A lone tryptophan sits among the leucines and arginines of a helical patch on the HTH merR-type domain-containing protein from Candidatus Woesebacteria bacterium. Together with a short, lysine-rich strand, that patch was the site for a nanobody design. Every structure and binding effect described here was computed, and none was measured.

Target sequence: MAEEKPVRKKKKIKLEDLPDLLTVREVADLLRVSPLTIKRWGKRGKLPAIRINSRGDRRYKKEAVLWLLGIQSNQE

Starting nanobody: QVQLQESGGGLVQPGGSLRLSCAASGSAYRYISAGWYRQDPGKGRELVALITSRDLEIYAGSVKGRFTISRDNAKNTVYLEMSSLKPEDTAVYYCNAAFRFIGGRIKGFWGQGTQVTVSS

The predicted pose of the binder on its target:
Amino acid sequence: MAEEKPVRKKKKIKLEDLPDLLTVREVADLLRVSPLTIKRWGKRGKLPAIRINSRGDRRYKKEAVLWLLGIQSNQE
Amino acid sequence: QVQLQESGGGLVQPGGSLRLSCAASGSAYRYISAGWYRQDPGKGRELVALITSRDLEIYAGSVKGRFTISRDNAKNTVYLEMSSLKPEDTAVYYCNAAFRFIGGRIKGFWGQGTQVTVSS
């Protein structure tokens, strides 16, 4: 399996098009990291996951994801 | 100890253009992200545009297509090119930037704000 190559292209998105809760895949695409990294961050408390059903599907709050991009959560 | 200095605000007529700049002092820091927020009197602060070191650009829907964010890494400066300005764009615009420091900590900083007024 080929490793996912770094995305070189600019990615332009509207903030309103992001759901309030993102899937692992959506977060991985947004942050340009692997889904494995996202799950590892969840285990270590760096990016907490919300479990939304009995199967344990993970969701991530938009605000927490934006915090990892460096947007100011610590200055609230 | 990063300071962010905004410039480029002012009064402009509807349909006009402005370019905001936000210069960070310091050369030892690793850039993570930078962007612009704006605040109307009596309202909360909202994201206008953000650019990351991984070339992600996020825009508020109300400004996408009219505003363009960019960064000059050599100057540690982020720009917001605003065009087709409308009275509803009137606000205080704040620069926000996050940096990784020696030791691995990520810290965010805000500028003091610059007024943009779009009025006849």

Residues are numbered sequentially along each chain, not by an antibody scheme.

## Mutant 1: Ile32Leu, Thr52Val, Gly104Asp, Gly108Ala

Together, Ile32Leu, Thr52Val, Gly104Asp and Gly108Ala were predicted to boost binding. The starting nanobody had no reliable pose, but this mutant settled onto the site. In CDR1, Leu32 rested on target Leu69, and in CDR2, Val52 met target Leu30 and Leu31. In CDR3, Asp104 formed a salt bridge with target Arg40 and a backbone hydrogen bond to Trp41, while Ala108 lay against target Gly70.

Nonpolar groups on leucines and an acid beside an arginine made chemical sense, though no single mutation could take the credit. All four entered the parent sequence.

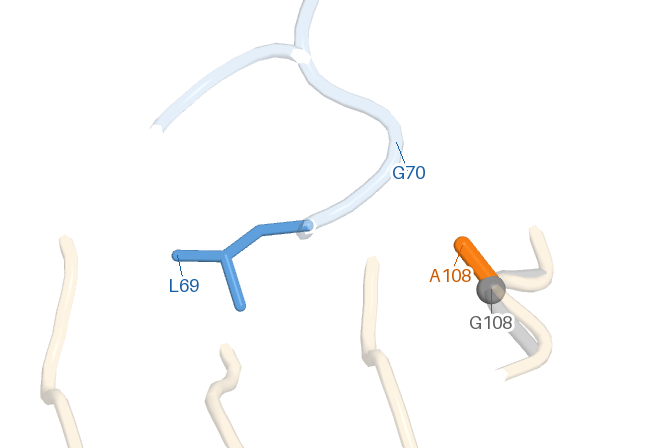
Gly108Ala near target Leu69 and Gly70, with the old binder laid onto the new pose, the old residue gray, the new one orange and the target blue. Dashes in these pictures mark polar contacts in a single prediction; the text follows the consensus of the predictions, so the two can differ.

## Mutant 2: Ser33Thr

Ser33Thr, in CDR1, was predicted to bind worse and was dropped. Threonine kept serine's contact with target Leu69 and added a hydrogen bond to its backbone. Elsewhere, binder Lys64 reached target Lys12, but binder Leu32 came off Leu69. The extra methyl may have disturbed the local fit more than the new bond could repay.

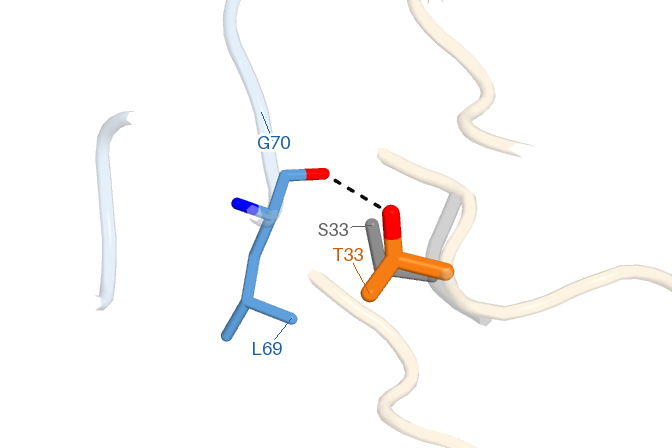
Ser33Thr beside target Leu69 and Gly70.

## Mutant 3: Ile106Met

Predicted binding held steady with Ile106Met in CDR3. Both side chains lay against target Trp41 and Leu68, suggesting that this patch accepted greasy partners of different shapes. The parent sequence kept isoleucine.

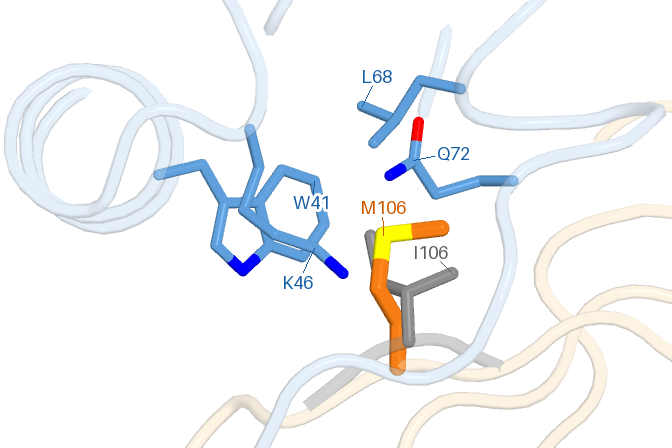
Ile106Met with target Trp41, Lys46, Leu68 and Gln72.

## Mutant 4: Gly103Trp

Gly103Trp made little difference to predicted binding and was not adopted. This CDR3 glycine had only grazed target Arg44, and tryptophan made a backbone hydrogen bond to the same residue. Its large ring apparently found nothing useful to cover.

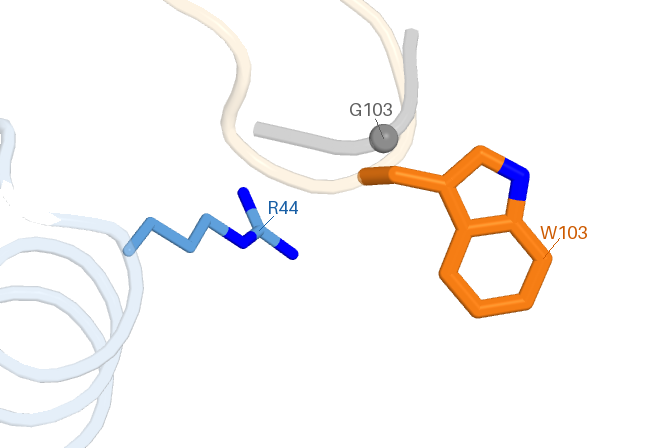
Gly103Trp next to target Arg44.

## Mutant 5: Glu57Gln

Glu57Gln, in CDR2, brought a large predicted loss and was discarded. Glutamate had paired its backbone with those of target Lys11 and Ile13 while leaning on Lys12. With glutamine, no dependable pose emerged. Since glutamine is similar in size and offers the same backbone, the likely missing ingredient was negative charge beside the target's run of lysines.

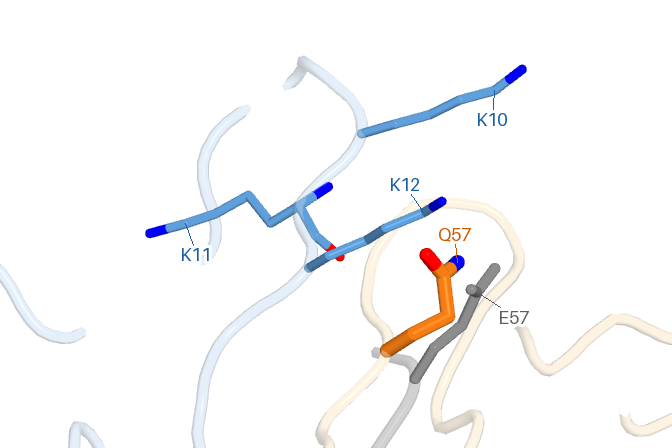
Glu57Gln alongside target Lys10, Lys11 and Lys12.

## Mutant 6: Leu32Val, Leu50Tyr, Ser53Asn, Arg100Lys

The combination of Leu32Val, Leu50Tyr, Ser53Asn and Arg100Lys was predicted to bind far worse, and none was kept. In the parent sequence, Leu32 had touched target Leu69, Leu50 had brushed target Leu66, Ser53 had met target Arg32, and Arg100 had rested on target Val33. With all three CDRs altered, the nanobody could not be placed reliably, and the cause could not be pinned on one mutation.

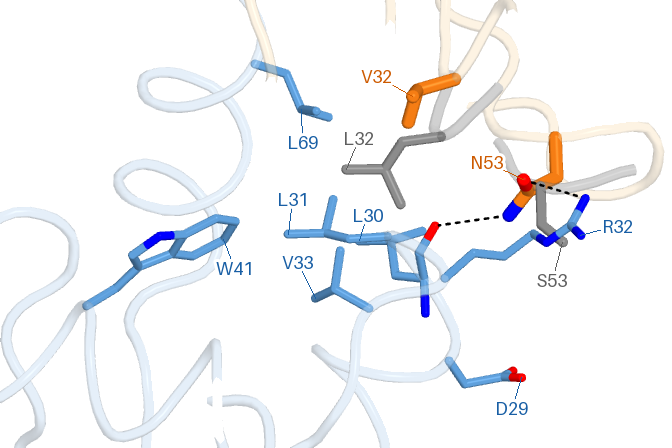
Ser53Asn and Leu32Val with target Asp29 through Val33, Trp41 and Leu69.

## Mutant 7: Ile106Asn

Ile106Asn was predicted to diminish binding, so isoleucine stayed. Its contacts with target Trp41 and Leu68 gave way to an uncertain pose. Because methionine had been tolerated here, the shorter, polar asparagine probably failed to supply enough hydrophobic surface.

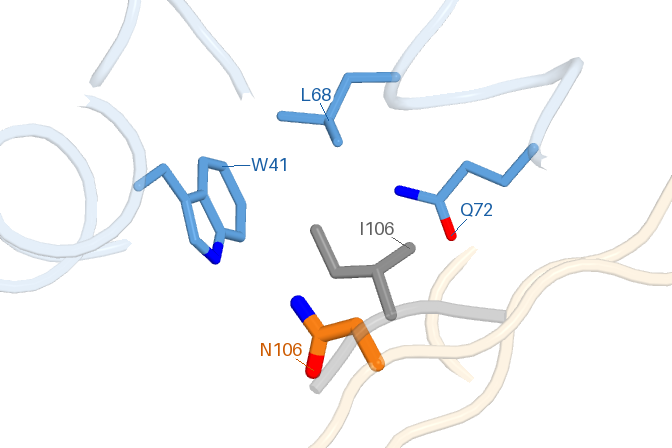
Ile106Asn near target Trp41, Leu68 and Gln72.

## Mutant 8: Ser33Val

Ser33Val left predicted binding about level and was not carried forward. The pose shifted, moving binder position 33 from target Leu69 to Trp67, Gly70 and Ile71. Binder Leu32 traded target Leu69 for Asn74, binder Leu50 settled on target Leu66, and binder Ser53 and Asp55 let go of target Arg32. The new contacts may have offset the lost ones, which could explain why valine fared differently from the similarly shaped threonine.

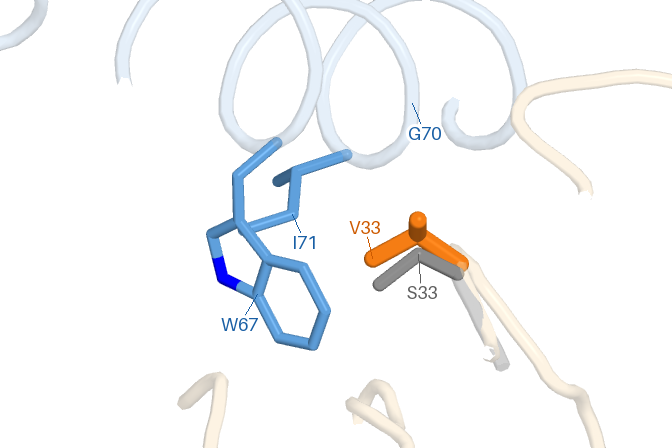
Ser33Val with target Trp67, Gly70 and Ile71, the old binder overlaid on the new pose.

## Mutant 9: Leu32Glu

A predicted loss followed Leu32Glu, and the parent sequence stood. Leucine had made a nonpolar contact with target Leu69, whereas glutamate left the nanobody without a convincing pose. A charge is costly to strip of water and was probably a poor match for this greasy neighborhood.

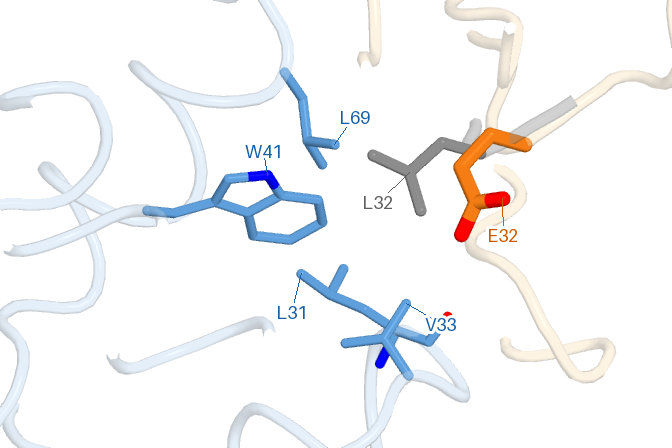
Leu32Glu, laid onto the earlier pose, among target Leu31, Val33, Trp41 and Leu69.

## Mutant 10: Ser33Trp

With Ser33Trp, the nanobody was predicted to bind worse, and serine remained. The small residue had fitted against target Leu69, but the mutant had no trustworthy pose. There may simply have been too little room for an indole ring.

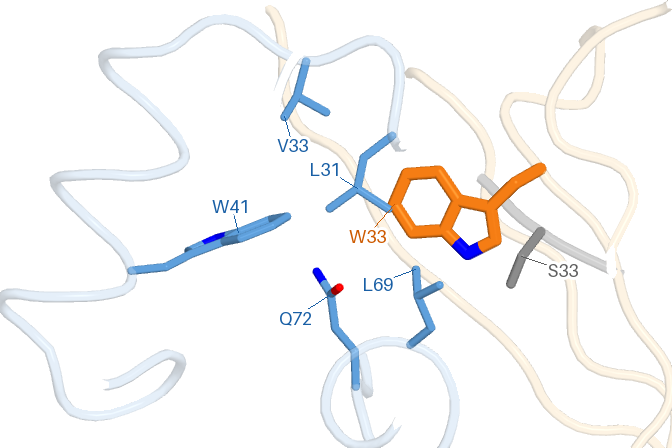
Ser33Trp amid target Leu31, Val33, Trp41, Leu69 and Gln72.

## Mutant 11: Arg54Lys, Asp55Ser, Glu57Thr, Asn96Gln

Arg54Lys, Asp55Ser, Glu57Thr and Asn96Gln were jointly predicted to diminish binding sharply and were set aside. No clear pose survived. Binder Arg54 and Asn96 had only skimmed the target, but Asp55 had made a salt bridge to target Arg32 and a backbone bond with Lys11, and Glu57 had run along target Lys11 to Ile13. Losing the charge at 57 echoed mutant 5, although the other mutations may have contributed.

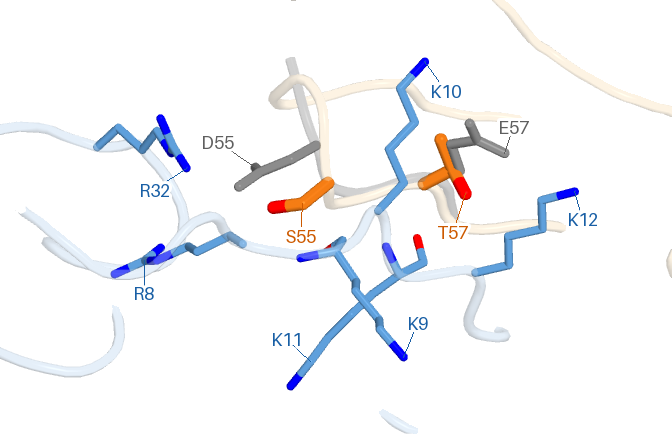
Asp55Ser and Glu57Thr, laid onto the earlier pose, with target Arg8 through Lys12 and Arg32.

## Mutant 12: Ser53Ala

Ser53Ala, in CDR2, gave a predicted gain and joined the parent sequence. Alanine sat against target Arg32 just as serine had, while binder Asn96 gained a hydrogen bond to the backbone of target Gly70. Shedding a hydroxyl with no target partner may have helped, but the local contacts did not explain the gain.

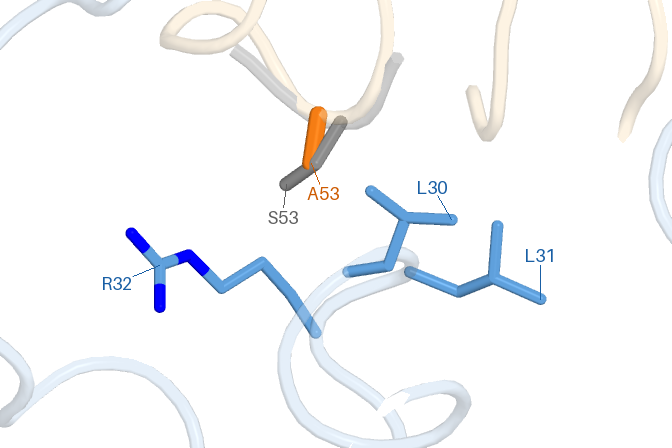
Ser53Ala beside target Leu30, Leu31 and Arg32.

## Mutant 13: Arg54Ser

Arg54Ser was predicted to bind better and was carried forward. Arginine had hardly reached target Lys10. Serine instead nestled against target Leu30 and Arg32, hydrogen bonding to the Leu30 backbone through both its own backbone and its hydroxyl. Its binder neighbors Val52 and Ala53 drew in on target Leu30 and Leu31.

In exchange, binder Leu32 left target Leu69, and binder Asp55 lost its bonds to target Lys11 and Arg32. A small, neutral residue probably let CDR2 sit closer while removing a positive charge from a basic neighborhood.

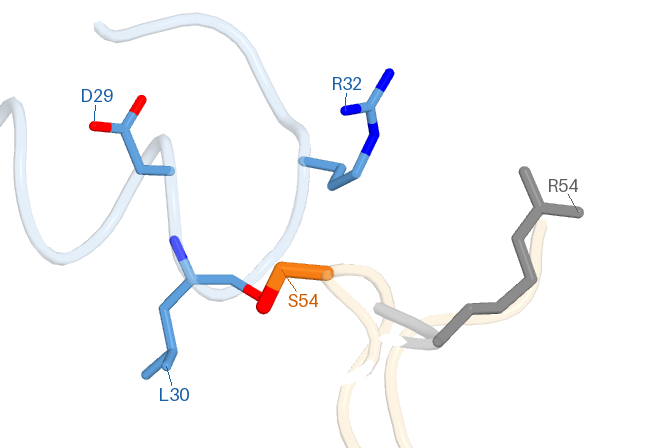
Arg54Ser with target Asp29, Leu30 and Arg32, the old binder overlaid on the new pose.

## Mutant 14: Phe101Tyr

Predicted binding was essentially unchanged by Phe101Tyr, so phenylalanine stayed. Neither ring at this CDR3 position made lasting contact with the target. Binder Ser54 slipped off target Arg32 at no evident cost.

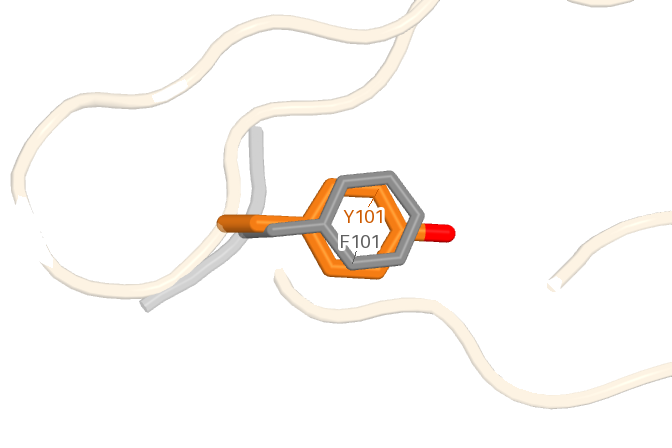
Phe101Tyr, with no target residue close enough to draw.

## Mutant 15: Ser33Lys, Ser54Gly, Asp55Phe, Ala108Leu

Ser33Lys, Ser54Gly, Asp55Phe and Ala108Leu produced a large predicted loss and were rejected. The mutant lacked a credible pose. Glycine removed the hydroxyl that had bonded to target Leu30. Bulkier side chains replaced binder Ser33 and Ala108, both near target Leu69, and Asp55, which had grazed target Lys11. Crowding and lost hydrogen bonding were both plausible causes.

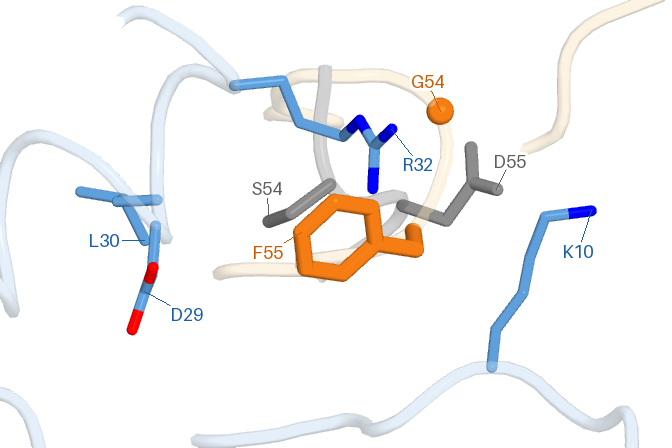
Asp55Phe and Ser54Gly, laid onto the earlier pose, near target Lys10, Asp29, Leu30 and Arg32.

## Mutant 16: Ser33Pro, Ile51Thr, Glu57Gln, Ile58Tyr

The mutant carrying Ser33Pro, Ile51Thr, Glu57Gln and Ile58Tyr was predicted to bind much worse and was not kept. It took a different pose, in which Gln57 gave up the backbone pairing with target Lys11 and Ile13 and merely brushed Leu15 and Glu16. Binder position 58 moved from target Ile13 and Leu15 to Leu15, Glu16, Lys62 and Leu66. Pro33 met target Trp67, Gly70 and Ile71 instead of Leu69, and binder position 51 had no steady contact either way. Glu57Gln, damaging by itself, was the leading suspect.

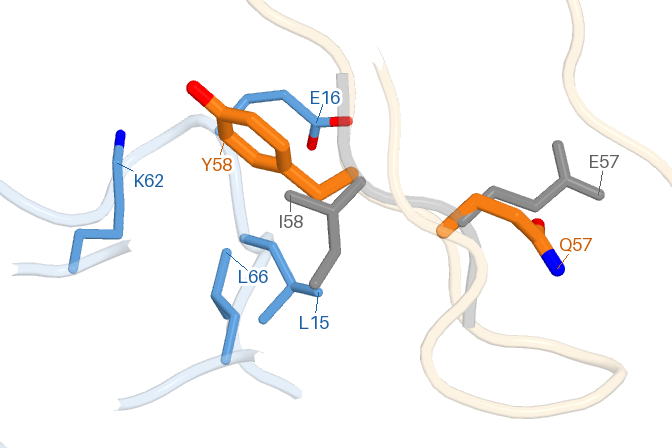
Ile58Tyr and Glu57Gln with target Leu15, Glu16, Lys62 and Leu66, the old binder overlaid on the new pose.

## What the target wants

The best design was mutant 13, which combined Ile32Leu, Thr52Val, Ser53Ala, Arg54Ser, Gly104Asp and Gly108Ala. It was predicted to bind far better than the start, with moderate confidence in the modelled interface.

Final nanobody: QVQLQESGGGLVQPGGSLRLSCAASGSAYRYLSAGWYRQDPGKGRELVALIVASDLEIYAGSVKGRFTISRDNAKNTVYLEMSSLKPEDTAVYYCNAAFRFIGDRIKAFWGQGTQVTVSS

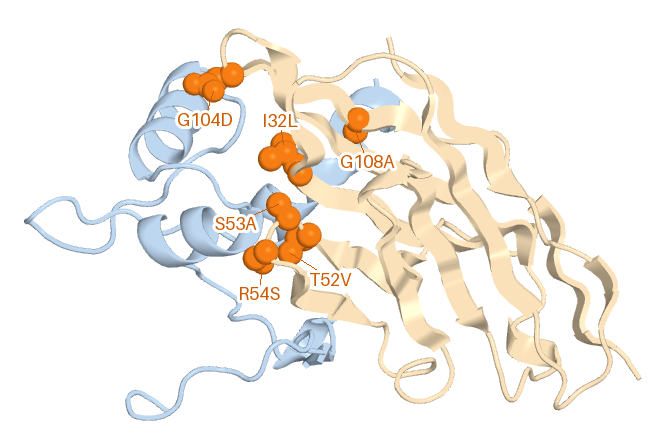
The final complex, with the target pale blue, the binder pale orange and side chains that differ from the start as orange spheres.

The predictions favored a binder that paired its backbone with the target's strand, using Glu57 and Tyr59 against target Lys11, Ile13 and Leu15, with an acidic side chain at 57. They also favored compact residues at binder positions 52 to 54 over target Leu30 to Arg32: nonpolar at 52 and 53, and a small hydrogen bonder at 54.

Around target Trp41, the preferred design offered a hydrophobic side chain at 106, where isoleucine or methionine served, with Asp104 facing target Arg40 and Arg100 bonding to target Thr37. Near target Leu69, nothing tried improved on binder Ser33. The predictions argued against neutralizing binder Glu57, or placing an acid at 32, threonine or tryptophan at 33, or a short polar residue at 106.